The target is a SpoIIAA-like protein from Cytophagales.

Target sequence: MEAYKSTFQTIRVYEDLKLLAKEWTTDTEYMSEQKFKEEVEKIAEVAEKYKVEKFHDNTTNFLFPISPELQTWVNESIFTRFIGAGLRKYALIVSKEMIAQLSIEQTMEEDNASSFQVKYFDSPEKASEWLQS

Starting minibinder: SDDDDDDDEERREERKELLEQLRRKLEELLEEMIRNGDIYREVRPHYDELMREVSALEADPDATDNEVEALIIRFFVFKKRVKRRIRRLRAQ

The predicted pose of the binder on its target:
Amino acid sequence: MEAYKSTFQTIRVYEDLKLLAKEWTTDTEYMSEQKFKEEVEKIAEVAEKYKVEKFHDNTTNFLFPISPELQTWVNESIFTRFIGAGLRKYALIVSKEMIAQLSIEQTMEEDNASSFQVKYFDSPEKASEWLQS
Amino acid sequence: SDDDDDDDEERREERKELLEQLRRKLEELLEEMIRNGDIYREVRPHYDELMREVSALEADPDATDNEVEALIIRFFVFKKRVKRRIRRLRAQ
């Protein structure tokens, strides 16, 4: 079911799968930093309300330039809420070109421990398959 | 004879190679922005920030794989914005 929709994103929850599926829009190109914070806080609220364990995050249309400082805030203030809700797997859908670059990076980092698993895909369908495995 | 030292050196060399590749991609994108009107003027602060981050991570012996990954992600967001702006200019 659609749990939240704004100009910048749509969030759907599949409760039987403990899955939050979201997609950003190209209007994120014009989003302010304050709006970005509000939108990611909404994601955390939904994740907490439904105790989701899996994220399907389609970022192919995401165009907001996150600064290093804002990235730190997300890591400390938002991802901690995702972990508290029960997040175990986070699938990010990105472009094929980005996958090629990130695949080299992921090979170098496979031994790093984290609170949840993150993987990158150029196919929403492959992301869904990984989330169900 | 120390496996930990070999792994650390290999990871540092791979990060260095990734940062060099990213620098080249940024330079290529700059050339494209210049060819397409005023796009460079609109995004120069963001371009300059990304180049500074590349240089900072190249110079940092403690740079992590996660820091390089985050920079790669920010580059591709920037590239998508630039490509979208160029498409709008060509569509008039």

Every structure and binding outcome here is a computed prediction, with no experimental measurement behind it.

With Q21L/E69Y, the binder likely ranks above the starting design. In binder helix 3, E69 hydrogen-bonds to target Y120 but sits near the acidic target residues E105 and E109. Y69 instead lies against target L102, M108 and Y120, plausibly replacing repulsion with hydrophobic contact. In helix 1, L21 trades a hydrogen bond to target Q101 for simple packing. Neither swap is tested alone, and both carry forward in the template, the best design so far.

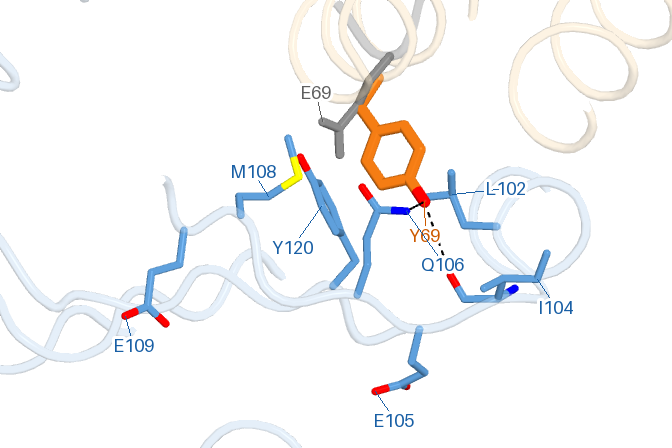
E69Y near target L102, E105, M108 and Y120, with the old side chain gray, the new one orange and target residues blue. These views use one predicted model apiece and draw its polar contacts as dashes; the description keeps to bonds found in a majority of the models.

In this model, L18Q/K80A appears to bind worse than the template. Binder Q18 gains hydrogen bonds to target Q101, which L18 only grazes. However, binder K80 bonds to the backbone of target T60 and rests on target L63, whereas alanine hardly reaches that loop. The loss may outweigh the gain.

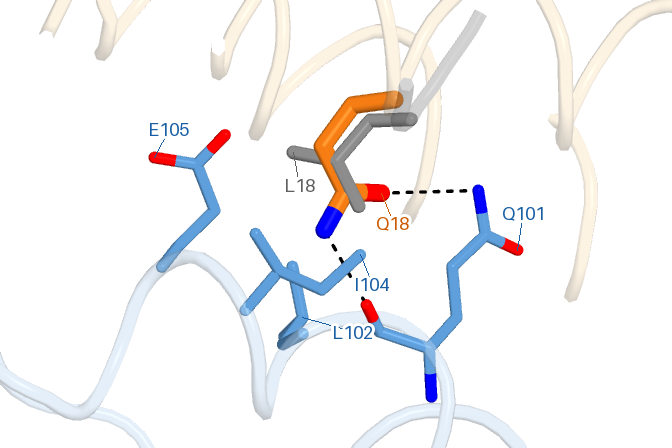
L18Q beside target Q101, L102, I104 and E105.

For E53I/V77F, the predicted effect on binding is strongly unfavorable. In the template, binder E53 in helix 2 meets target P68, and V77 in helix 3 meets target L63. Phenylalanine may be too bulky for the valine's place, but this candidate has no reliable bound structure to confirm it.

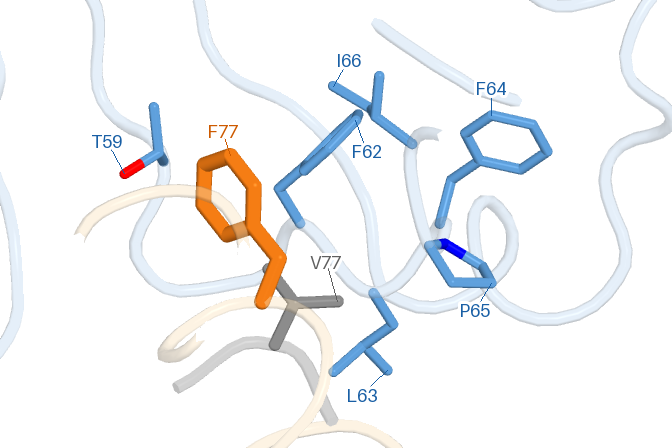
V77F beside target F62, L63, F64 and P65.

With L18M/L21Y, the binder likely falls below the template. Binder M18 only brushes target Q101 and L102, while Y21 adds a hydrogen bond to that same glutamine. Elsewhere, binder Y69 loses target Y120 and binder I72 loses target M98, suggesting that these helix 1 swaps disturb the seating of helix 3.

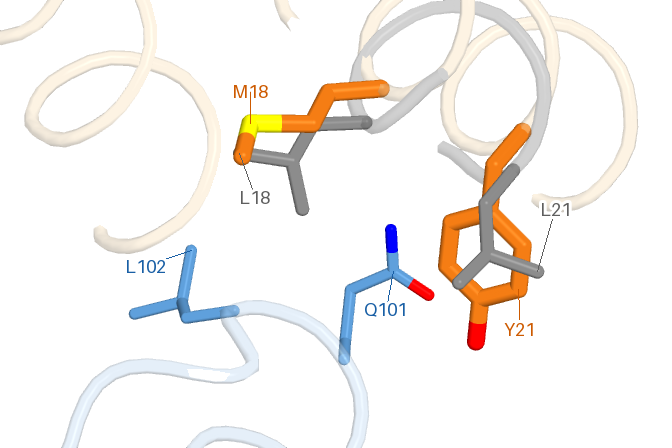
L18M/L21Y beside target Q101 and L102.

In this model, Y69E/I72M leaves the binder much worse at binding. Binder E69 regains its hydrogen bond to target Y120 but gives up the ring's contacts with target L102 and M108. Binder M72 keeps target L102 and exchanges target M98 for Q101. New backbone bonds from binder K80 apparently cannot make up for the lost hydrophobic contact.

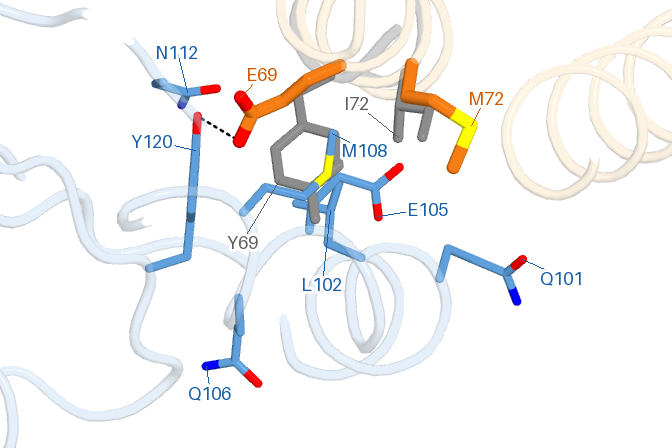
Y69E/I72M near target Q101, L102, M108 and Y120.

The computed call on L21A/F76L is strongly unfavorable. In the template, binder F76 spreads across E97, M98 and Q101 of a target helix, and binder L21 also touches that glutamine. Both swaps shrink the side chains covering this patch, a possible cause, although the candidate's own placement is uncertain.

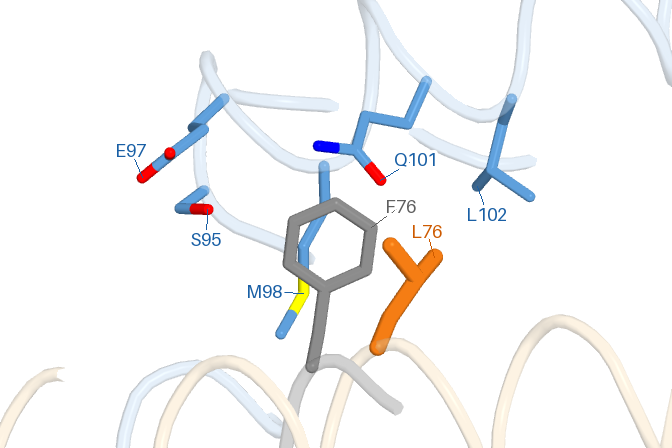
F76L near target E97, M98 and Q101.

With F76W/R88L, the binder likely ranks below the template. Binder W76 keeps the phenylalanine's contacts, adds target L102 and hydrogen-bonds to target S95. Near the end of helix 3, however, L88 forfeits the arginine's salt bridge to target E29, and binder I72 also leaves target M98. Either swap could be responsible.

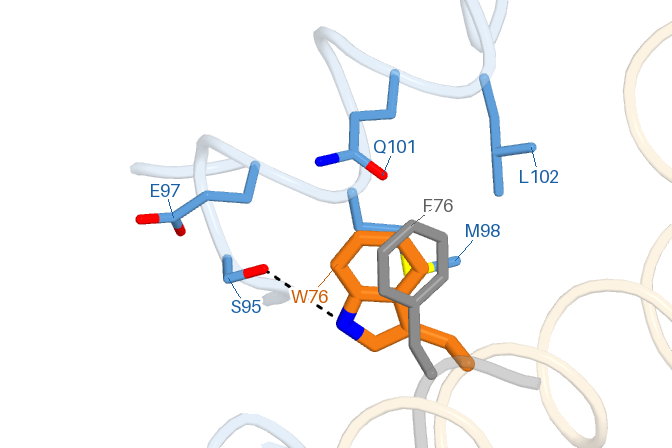
F76W near target S95, E97, M98, Q101 and L102.

As modelled, Y69E/R81K binds much worse. Binder E69 again keeps target Y120 without L102 or M108. Binder R81 hydrogen-bonds to the backbone of target E29 and L63, while K81 merely leans on target E29 and P65. Arginine's branched tip can bridge several acceptors, which may matter here, but a second large setback involving Y69E also points to the tyrosine's value.

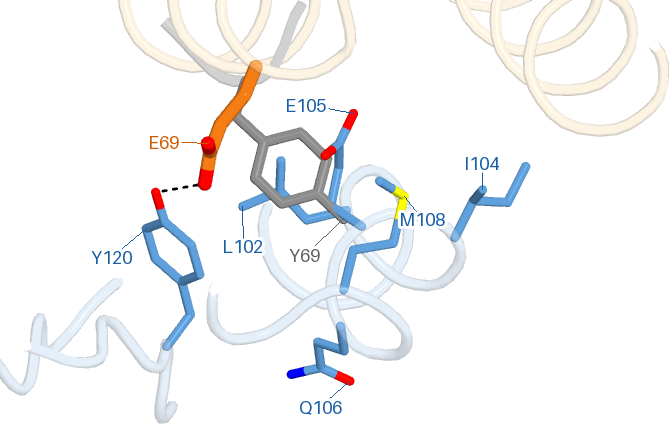
Y69E near target L102, E105, M108 and Y120.

For D38E/I73F, the binding prediction is favorable. Binder position 38, in helix 2, makes no lasting target contact with either side chain. In helix 3, I73 touches target M98 and Y120, whereas F73 reaches target T59, F62, V94 and M98. The ring probably fills this largely hydrophobic site better, though its effect is not isolated. Both swaps enter the template.

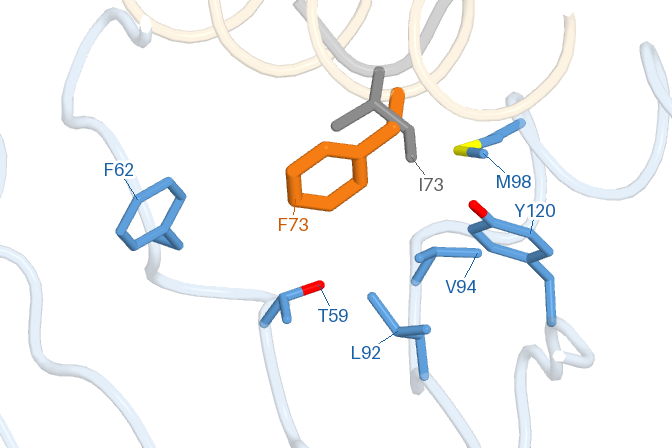
I73F among target T59, F62, V94, M98 and Y120.

With E53P/F76W, the binder likely ranks far below the new template. No dependable complex emerges. Proline may distort helix 2 where binder E53 meets target P68, and tryptophan may crowd the site of binder F76 against target E97, M98 and Q101.

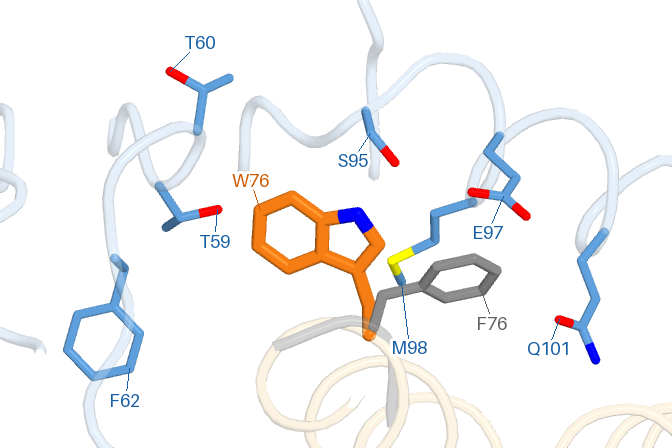
F76W, overlaid on the template's pose, near target E97, M98 and Q101.

In this model, E9A/L21N appears to leave binding about the same. Binder position 9 has no persistent target contact before or after, and N21 only skims target Q101, as L21 now does. Leucine therefore seems dispensable at 21. Binder F73 picks up target Y120 without evident benefit, and the template stays unchanged.

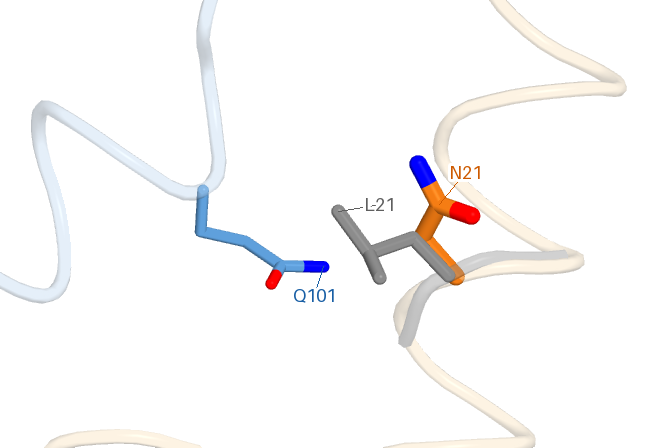
L21N beside target Q101.

The predicted effect of V77M/K80N is strongly unfavorable. Binder V77 and K80 both rest on target L63 in the template, and the lysine bonds to the backbone of target T60. Methionine may crowd this loop while asparagine falls short of it, though the new binding geometry is unresolved.

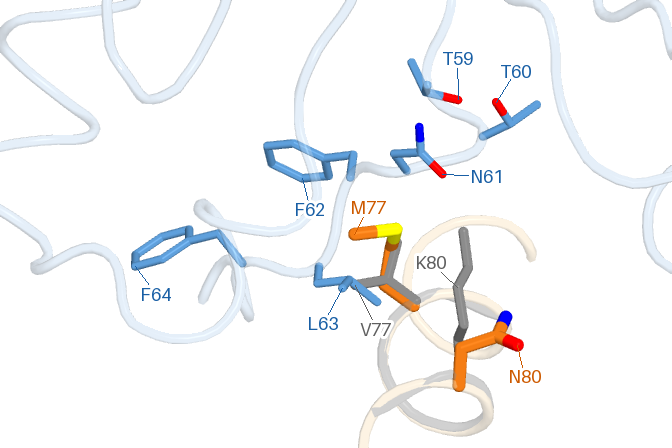
V77M/K80N, overlaid on the template's pose, near target T60, F62 and L63.

With E53R/F73L, the binder likely places below the template. Binder R53 loses the glutamate's contact with target P68. Binder L73 retains target M98 but no longer reaches target T59, F62 or V94. Like isoleucine before it, leucine seems too small to span this site.

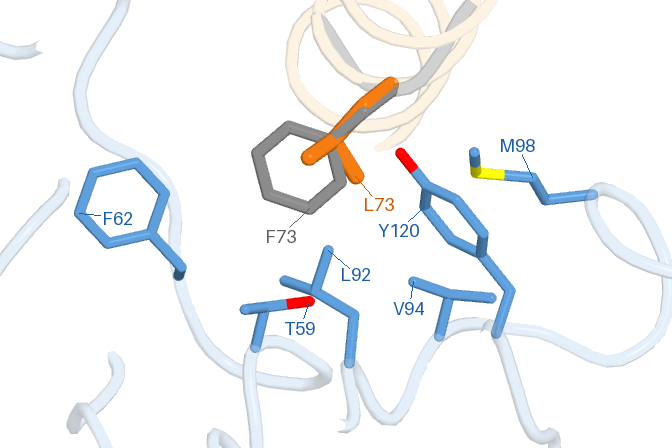
F73L among target T59, F62, V94 and M98.

In this model, F73N/V77L appears to weaken binding greatly. Asparagine puts a small polar group where binder F73 meets target F62, V94 and M98, and leucine enlarges binder position 77 against target L63. Both are plausible liabilities, but the candidate cannot be placed reliably enough to examine them.

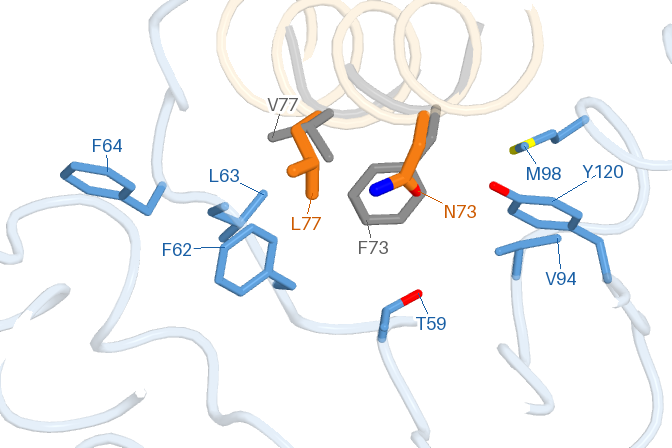
F73N/V77L, overlaid on the template's pose, near target F62, L63, V94 and M98.

For L18Y/R81K, the computed verdict is strongly unfavorable. Binder L18 nestles against target Q101, L102 and I104 in the template, where tyrosine may fit poorly. Lysine at binder position 81 may again give up the backbone bonds to target E29 and L63. Without a trustworthy complex, both explanations remain tentative.

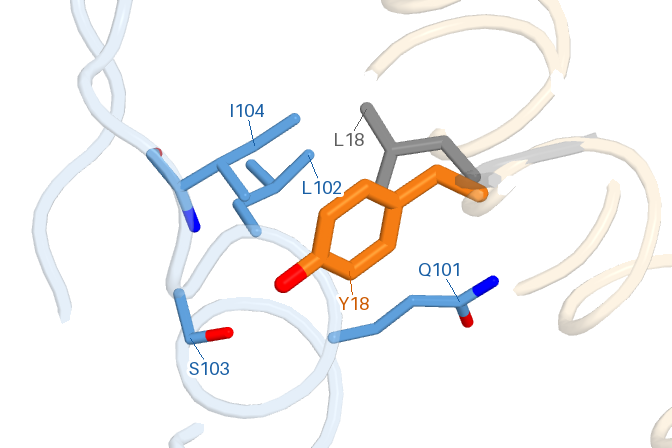
L18Y, overlaid on the template's pose, near target Q101, L102 and I104.

With L22F/R74N, the binder likely ranks below the template. In helix 1, F22 turns a glancing contact with target Q101 into a fuller one, while binder K25 loses that residue. In helix 3, N74 preserves the arginine's packing and backbone hydrogen bond at target I66. These contacts do not clearly explain the decline.

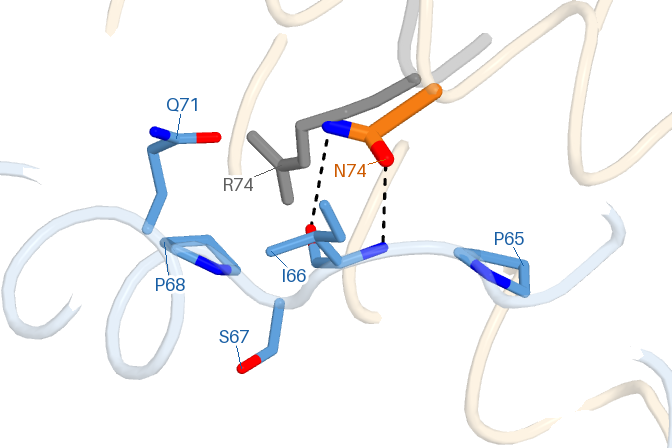
R74N beside target P65, I66, S67 and P68.

As modelled, E14I/L21Q leaves the binder much worse at binding. The candidate finds no convincing position on the target. In the template, binder E14 only grazes target I104 and binder L21 only grazes target Q101, so the contacts offer little reason for so large a drop.

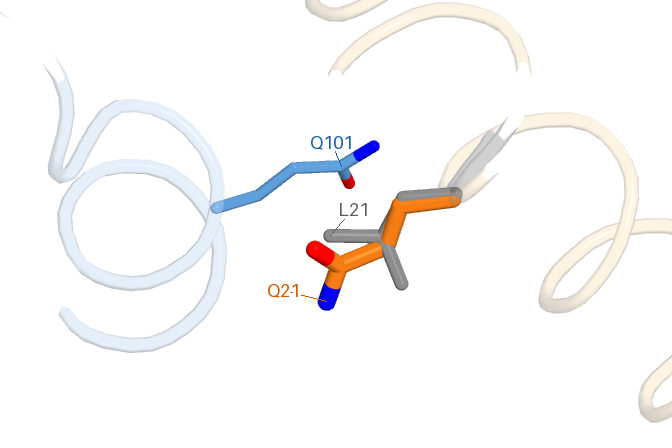
L21Q, overlaid on the template's pose, beside target Q101.

The binding prediction for E14I/L18Q is strongly unfavorable. Binder I14 holds no lasting contact, and Q18 just brushes target L102, giving up the leucine's fit against target Q101, L102 and I104. Lost hydrophobic packing is a reasonable explanation, although E14I appears in two large setbacks and may contribute.

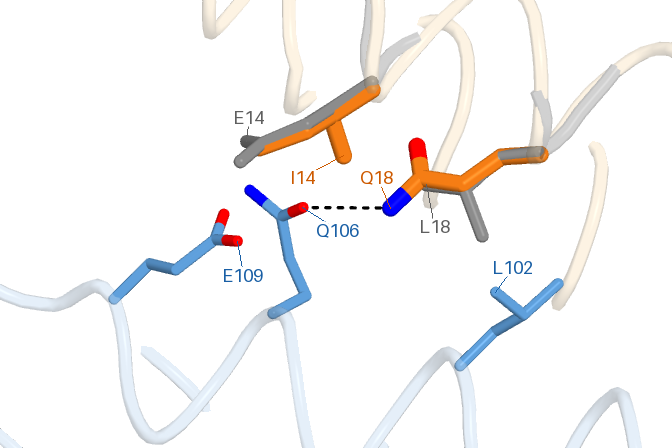
E14I/L18Q, with the template overlaid on the new pose, near target L102, Q106 and E109.

The best design overall carries Q21L/D38E/E69Y/I73F and is predicted to bind far better than the start.

Final sequence: SDDDDDDDEERREERKELLELLRRKLEELLEEMIRNGEIYREVRPHYDELMREVSALEADPDATDNEVYALIFRFFVFKKRVKRRIRRLRAQ

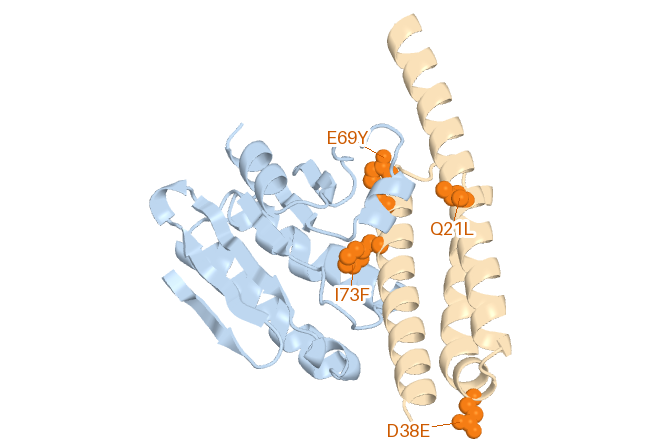
The final complex, with the target pale blue, the binder pale orange and the side chains of Q21L/D38E/E69Y/I73F as orange spheres.

Against this target, the predictions favor a binder whose helix 3 presents aromatic side chains to the hydrophobic surface. Binder Y69 covers target L102, Q106 and Y120, binder F73 spans target T59, F62, V94 and M98, and binder F76 lies across target E97, M98 and Q101. Aliphatic residues complete this face: binder I72 against target M98 and L102, a compact V77 against target L63, and L18 from helix 1 against target Q101, L102 and I104.

Farther along helix 3, the predictions favor keeping long basic side chains. Binder K80 and R81 bond to the target backbone, K79 pairs with target E97, and R84 and R88 pair with target E29. In helix 2, binder E53 is best left against target P68, while binder positions 9 and 21 appear to tolerate some change.

The predictions argue against an acid at binder position 69, smaller side chains at 73 or 80, larger ones at 77, and replacing L18, F76 or R81, though each of these lessons rests on paired swaps. Extra hydrogen bonds do not improve predicted binding in the candidates that also give up hydrophobic packing or a basic anchor.